The starting design is a 93-residue minibinder modelled against a P-II family nitrogen regulator from Candidatus Epulonipiscium sp. Its first strand pairs with the edge of a target sheet, and its second helix lies across a largely hydrophobic face. All structures here are computed, and every effect on binding reflects how a structure prediction model judged the interface, not a measurement.

Target sequence: MTKGYVLFIILNHVKDVKRVMSILKKYGAQATMMDTLGAASLYEKQEAYDTMIAGRRQSLGQGKKYNKTIFTVLSTEEAVVKIMDEVEEYLGITPDSLGRGFLFTIPMYTFRGIQK

Starting binder sequence: GESESEAELETPDHKLEAKLRLDEDDGTYTAEVKIYKKGDGKLEPLDTFTVSAKSPEDLERKAQERLASSSIVAALLALVALKIAIDLIQNSS

Predicted structure:
Amino acid sequence: MTKGYVLFIILNHVKDVKRVMSILKKYGAQATMMDTLGAASLYEKQEAYDTMIAGRRQSLGQGKKYNKTIFTVLSTEEAVVKIMDEVEEYLGITPDSLGRGFLFTIPMYTFRGIQK
Amino acid sequence: GESESEAELETPDHKLEAKLRLDEDDGTYTAEVKIYKKGDGKLEPLDTFTVSAKSPEDLERKAQERLASSSIVAALLALVALKIAIDLIQNSS
Repeated sequence: MTKGYVLFIILNHVKDVKRVMSILKKYGAQATMMDTLGAASLYEKQEAYDTMIAGRRQSLGQGKKYNKTIFTVLSTEEAVVKIMDEVEEYLGITPDSLGRGFLFTIPMYTFRGIQK
Repeated sequence: GESESEAELETPDHKLEAKLRLDEDDGTYTAEVKIYKKGDGKLEPLDTFTVSAKSPEDLERKAQERLASSSIVAALLALVALKIAIDLIQNSS
């Protein structure tokens, strides 16, 4: 039985972090932000697909943009959908457009933290 | 002394465990991370590793670098487990 959801929001541009964090705060969601080093291959594949086109632009990535990953743990599917809808609208993500990010959610059957 | 925390996540395809220890005398964080794949009612070990650092930020960075060649979903979930363990130790006193 699903106990909750982890929602991942992967952003192409650092400039979008503040608005996404504001959206999460609006829904009472606590969010964690991290650099996307572990997900770099996902972003590289996405850029390669987008840029079979701008493959030469990869040489222009002189550190001006960061890929950031934000995650939040949510207790209900309703919260997930509301947040995804608003974040996707902000980032321009539609069924026909990749927009400025990538979102997905994974149900959790258990999660627990134990202190000493 | 020593402080400890543990986080465990279970999803349809994976189980993730992070055990974090803080040596309060020298300030070293040590995390043991275990990643399992689920299938046919069984857990298959995918990875186990230990990282140590003098700050939570460096601990996360080292874990992220160690996970760079892993499945993206498994790596992200492992980092969630680690962050939960870090938050528990930092928020408990």

Binder residues E4, E6, E8 and E10 form backbone hydrogen bonds along the target stretch from Y109 to K116. On the second helix, binder L76, L77 and V80 gather around target F8, while Q64 on the first helix reaches the backbone of target D35. Every substitution is made in the binder, and each design is compared with the parent, the best design so far.

What does S92->A do near the binder's C-terminus? S92 rests against target Q115 and hydrogen bonds to it. Predicted binding is essentially unchanged, and the parent stays. Alanine keeps the contact but has no hydroxyl, which suggests that this peripheral hydrogen bond contributes little.

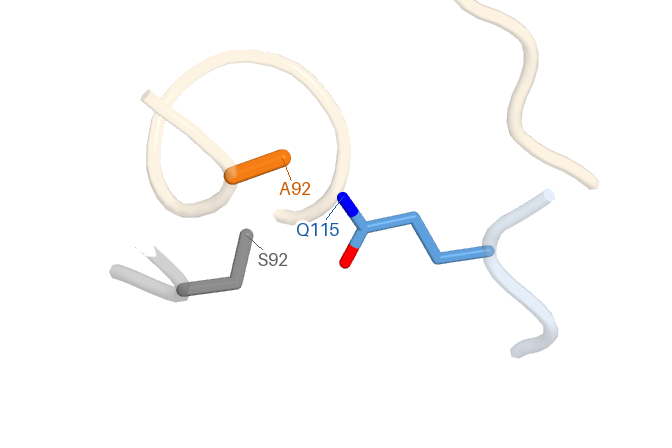
S92->A beside target Q115, with the old side chain in gray, the new one in orange and target residues in blue. Only one of the repeated predictions is pictured each time, with dashes for its possible hydrogen bonds; the description keeps to bonds found in a majority of the models.

How does I72->Y fare on the second helix? I72 leans on target L42. This design is predicted to bind more tightly and becomes the parent. Tyrosine keeps L42 and also reaches target K45 and F104, probably because its ring spans more of this surface than isoleucine can. Elsewhere, binder E6 gains a salt bridge to target K116.

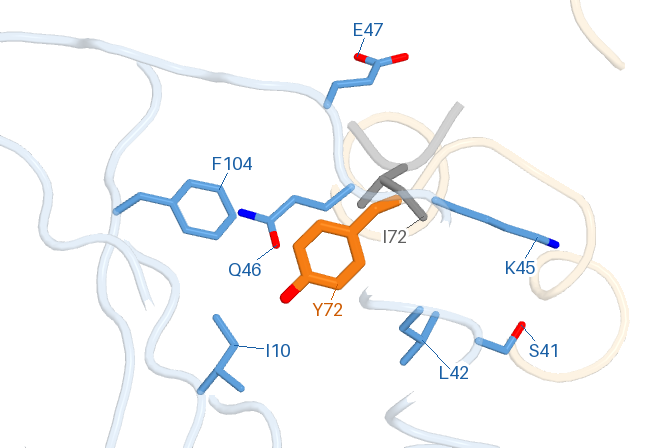
I72->Y with target L42, K45 and F104.

What follows from H14->N on the second strand? H14 only grazes target E47. Predicted binding is much weaker, so the parent is kept. N14 has no consistent contact with the target, while binder Q64 picks up target M34. These small shifts do not explain so large a loss.

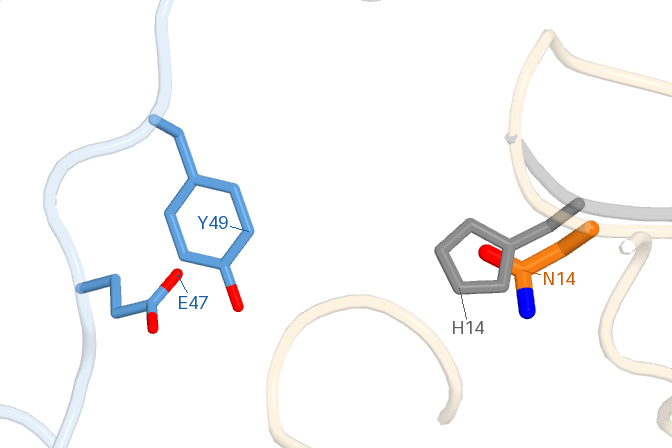
H14->N near target E47 and Y49.

What happens with E10->F in the pairing strand? E10 makes backbone hydrogen bonds to target Y109 and T110, and lies against T110. The design is predicted to bind far worse and is dropped. The model cannot place it reliably, so there are no new contacts to read. A large hydrophobic ring may suit this edge position poorly.

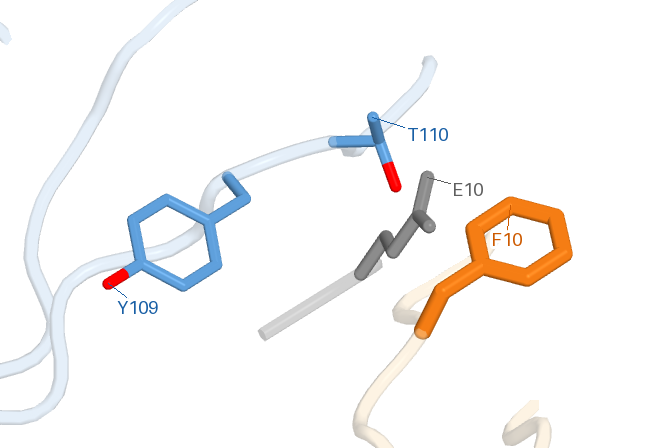
E10->F beside target Y109 and T110.

And L77->N, on the second helix? L77 sits against target F8 and I106. Predicted binding is sharply reduced, with no dependable arrangement of the complex, and leucine stays. A polar amide between two nonpolar side chains would probably give up both their packing and its own hydrogen bonds to water.

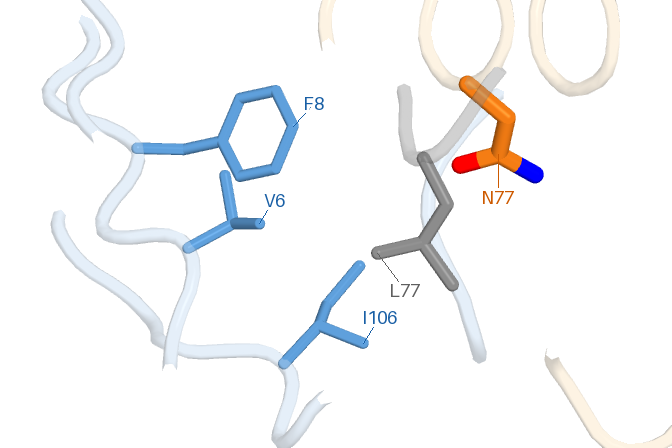
L77->N with target V6, F8 and I106.

What comes of pairing P12->I with D13->T in the loop after the first strand? P12 touches target P107 and Y109, whereas D13 has no regular partner on the target. The pair is predicted to bind much more weakly, and neither substitution is kept. The binder's position becomes uncertain. Two adjacent β-branched residues might distort the turn, but their effects cannot be separated.

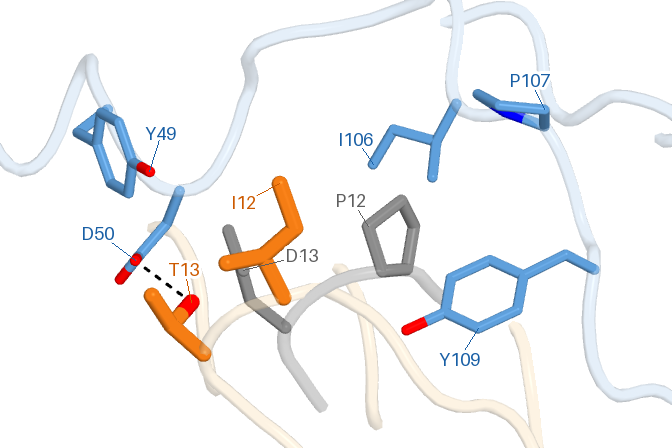
P12->I and D13->T near target I106, P107 and Y109.

How does Q64->N play out on the first helix? Q64 hydrogen bonds to the backbone of target D35. Predicted binding is stronger, and this design takes over as the parent. Asparagine keeps that bond, adds one to the backbone of target L37 and meets target Y66. Being shorter by one methylene, it may hold its amide in a better position for this stretch of backbone. Binder E10 also gains contact with target Y109 and binder L76 with target T36, while binder Y72 leaves target F104.

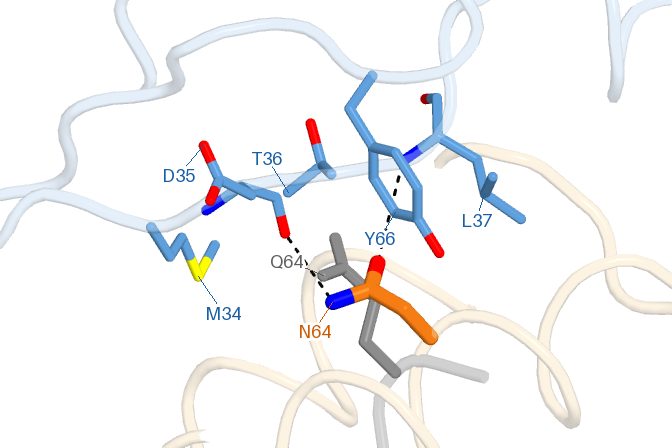
Q64->N with target D35, L37 and Y66.

What do E8->L and Y72->M do together? E8 forms both a backbone hydrogen bond and a salt bridge with target R112, and Y72 now covers target G38, A39 and L42. The design is predicted to bind worse, so the parent stands. L8 keeps the backbone bond and touches target T110, but cannot make the salt bridge. M72 trades the tyrosine's partners for target F104, and binder E10 loses target Y109. Either substitution could account for the decline.

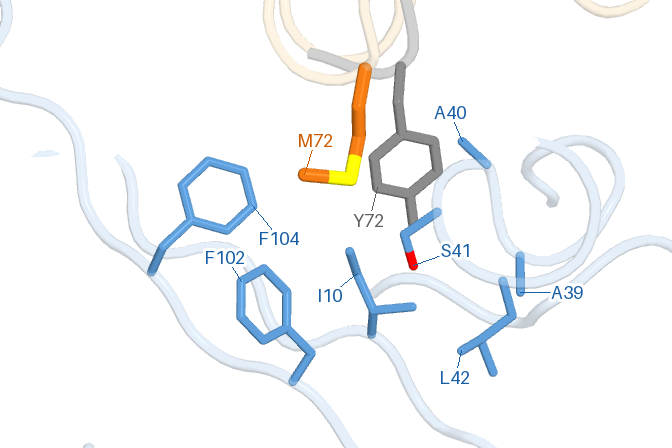
Y72->M with target A39, L42 and F104.

What is the effect of E10->S? In this parent, E10 pairs with the backbone of target Y109 and T110, touches both residues and makes further hydrogen bonds to T110. Predicted binding is about the same, and the parent is retained. Serine preserves the strand pairing and the contact with T110 while giving up the rest. The glutamate's length and charge therefore seem dispensable.

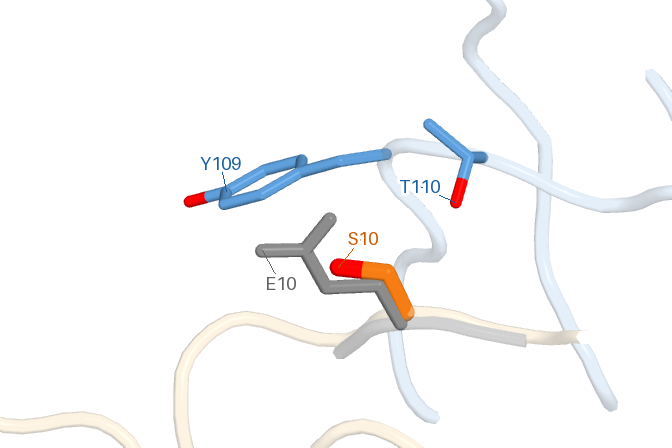
E10->S beside target Y109 and T110.

What about Y72->M alone? The tyrosine lies over target G38, A39 and L42. This design is predicted to bind more weakly and is set aside. Methionine contacts target A39, L42 and F104 but not G38, and binder E10 loses a hydrogen bond to target T110. A flat ring may fit this surface better than a flexible chain. This substitution could be enough to explain the decline seen when it accompanied E8->L.

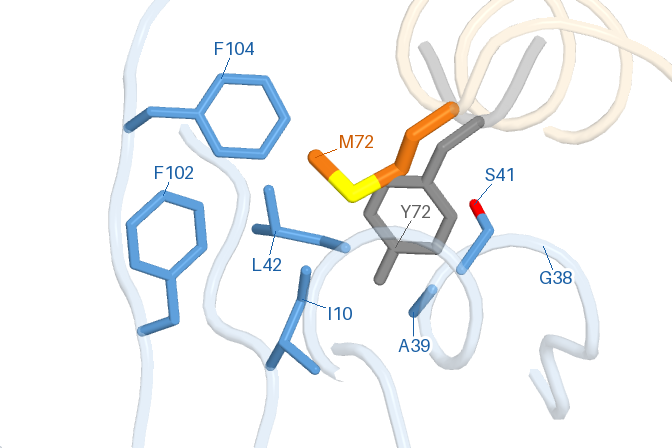
Y72->M with target G38, A39, L42 and F104.

Where do E65->F and Y72->R lead? E65, on the first helix, brushes target Y66, and Y72 contacts target G38, A39 and L42. Predicted binding is greatly reduced, and both are discarded. F65 finds no lasting partner, R72 only skims target L37 and G38, and binder E10 loses target Y109. Exchanging the ring for a charged, flexible side chain is a plausible cause, although F65 may share responsibility.

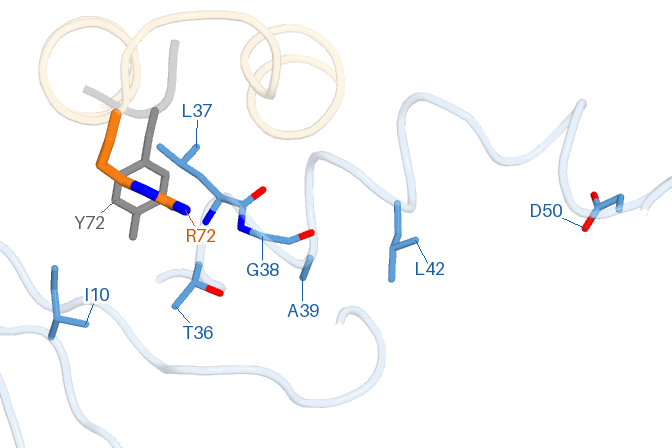
Y72->R with target L37, G38, A39 and L42.

How does E10->L compare? E10 again starts with its strand pairing and contacts at target Y109 and T110, including the extra hydrogen bonds to T110. The design is predicted to bind far more weakly, leaving the parent in place. Leucine keeps the same contacts as serine did, so these do not explain the difference. Elsewhere, binder N64 loses target Y66 and binder Y72 regains target F104. Taken with the phenylalanine result, this suggests that position 10 accepts polar side chains but not bulky hydrophobic ones.

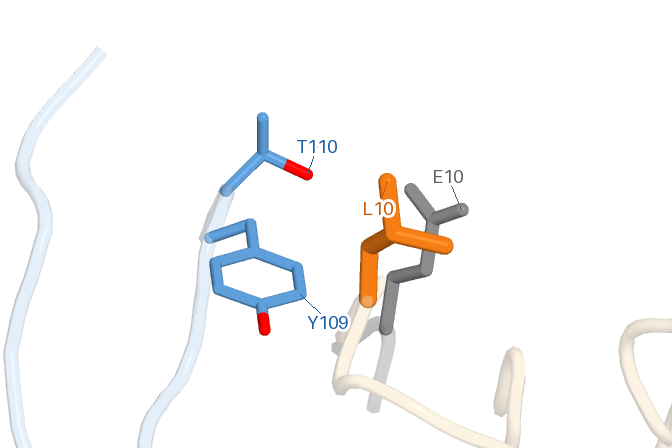
E10->L beside target Y109 and T110.

What results from R61->Y with L77->I? R61, on the first helix, is only marginally in touch with target Y66, while L77 contacts target F8 and I106. Predicted binding is much weaker, and the parent is unchanged. Y61 does settle against Y66, but I77 retains only I106, and the salt bridge from binder E6 to target K116 disappears. Isoleucine branches closer to the backbone and may fail to reach F8, though the loss cannot be assigned to either substitution alone.

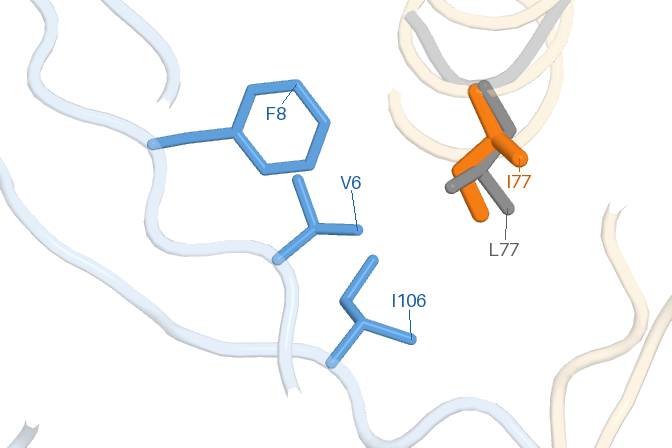
L77->I with target V6, F8 and I106.

What does V80->W do in the middle of the second helix? V80 rests on target F8 and F71. Predicted binding barely moves, so valine stays. Tryptophan leaves F8 and spreads over target V6, T32, F71, V73, M108 and F111. Binder E60 and K83 gain target M34, binder V73 gains target F104, and K83 loses target F71. There appears to be room for the ring, but the rearrangement may offset what the wider contact offers.

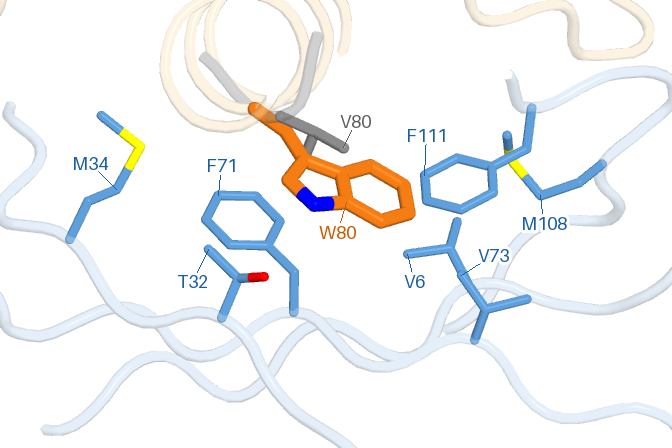
V80->W with target V6, T32, F71, V73, M108 and F111.

How does A7->D turn out in the pairing strand? A7 makes only light contact with target R112 and G113. The design is predicted to bind much worse and is not kept. The model finds no trustworthy placement for it. Aspartate is a poor strand former, and its charge may be hard to accommodate so close to the paired backbones.

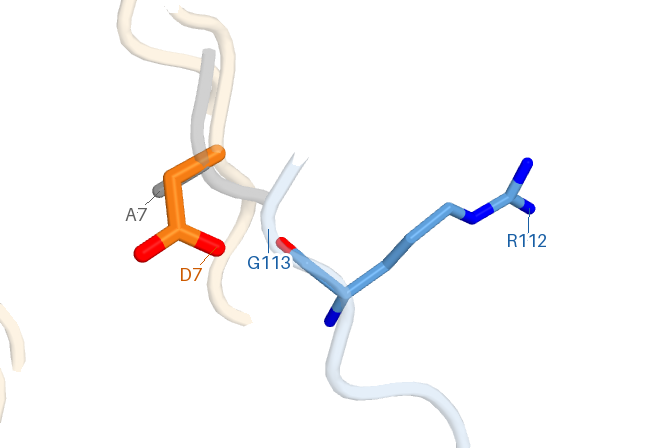
A7->D near target R112 and G113, with the variant laid onto the earlier design's pose.

What changes with P12->E? P12 lies against target P107 and Y109. Predicted binding is effectively unchanged, and the parent carries on. Glutamate holds on to Y109 only, while binder E10 loses that residue and binder E6 loses its salt bridge to target K116. Proline thus seems replaceable here, so its removal alone is unlikely to explain the result for P12->I with D13->T.

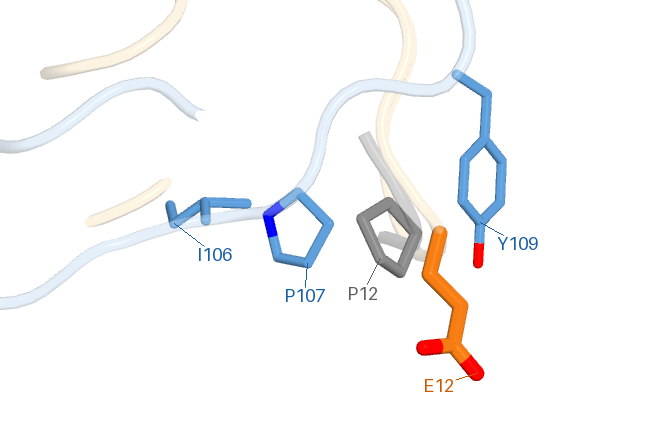
P12->E with target I106, P107 and Y109.

What happens when V80->W is joined by I89->N? V80 contacts target F8 and F71, and I89, at the end of the second helix, just reaches target Q115. Predicted binding is far weaker, the complex is no longer placed with confidence, and the design is dropped. Since V80->W alone made little difference, the likely cause is I89->N, by itself or in combination. A polar residue there may unsettle the end of the helix.

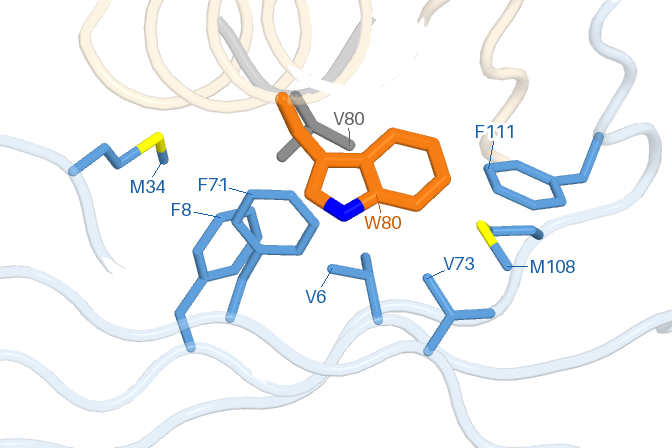
V80->W with target V6, F8, F71 and F111, with the variant laid onto the earlier design's pose.

And P12->E combined with S70->H? P12 touches target P107 and Y109, while S70, in the loop before the second helix, makes no sustained contact with the target. Predicted binding is improved, and both substitutions pass into the new parent. E12 contacts Y109, and H70 still has no steady partner. Binder E60 now meets target M34 and hydrogen bonds to the backbone of target D35, and binder K83 also reaches M34. Meanwhile, binder E10 loses target Y109 and binder N64 loses its bond to target L37. Because P12->E alone was neutral, S70->H appears to make the difference in this background, perhaps indirectly by adjusting how the helices sit.

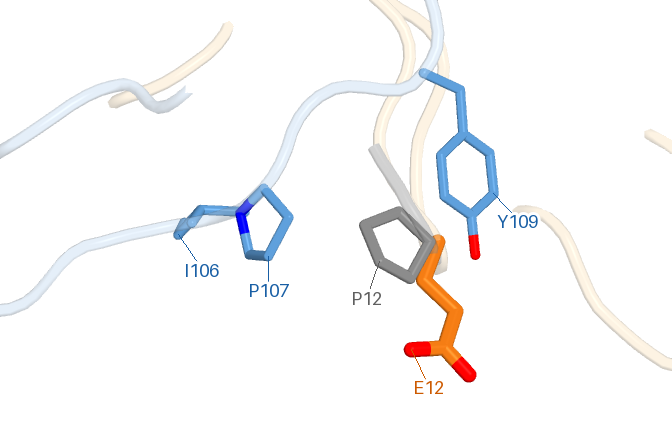
P12->E near target I106, P107 and Y109.

That design is the best overall. It carries P12->E, Q64->N, S70->H and I72->Y, has a confidently modelled interface, and is predicted to bind far more tightly than the starting design.

Final binder sequence: GESESEAELETEDHKLEAKLRLDEDDGTYTAEVKIYKKGDGKLEPLDTFTVSAKSPEDLERKANERLASHSYVAALLALVALKIAIDLIQNSS

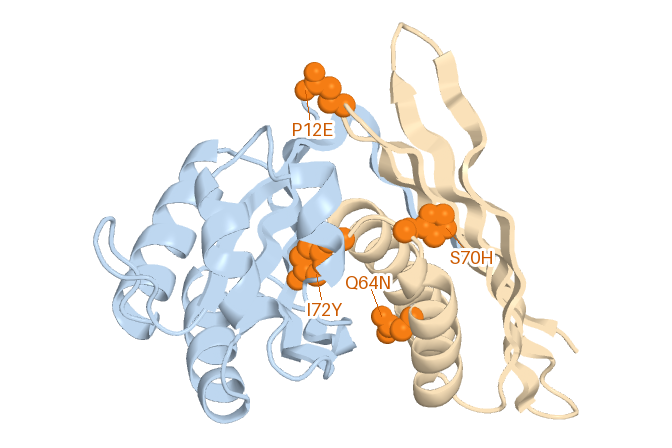
The whole final complex, with the target in pale blue, the binder in pale orange and the side chains that differ from the start as orange spheres.

For this target, the predictions favor a binder strand that pairs through positions 4, 6, 8 and 10 with the target edge from Y109 to K116. Glutamates at binder positions 6 and 8 complement target K116 and R112, though neither salt bridge is shown to be essential. Position 10 does best with a polar residue, glutamate or serine, and position 7 with alanine over aspartate.

On the helices, the predictions favor a nonpolar face around target F8, F71 and I106, with leucine at binder positions 76 and 77 and either valine or tryptophan at 80. They prefer tyrosine at 72, against target A39, L42 and F104, and asparagine at 64, facing the backbone of target D35. Position 12 accepts proline or glutamate, the latter doing best alongside histidine at 70, and position 92 accepts serine or alanine.

The modelled results argue against bulky hydrophobic residues at binder position 10, asparagine at 77 and methionine at 72. Arginine at 72 and isoleucine at 77 are also suspect, though each appeared only with another substitution. Finally, they call for care at binder A7, H14 and I89, which hardly meet the target, yet were each replaced in a design predicted to bind far worse.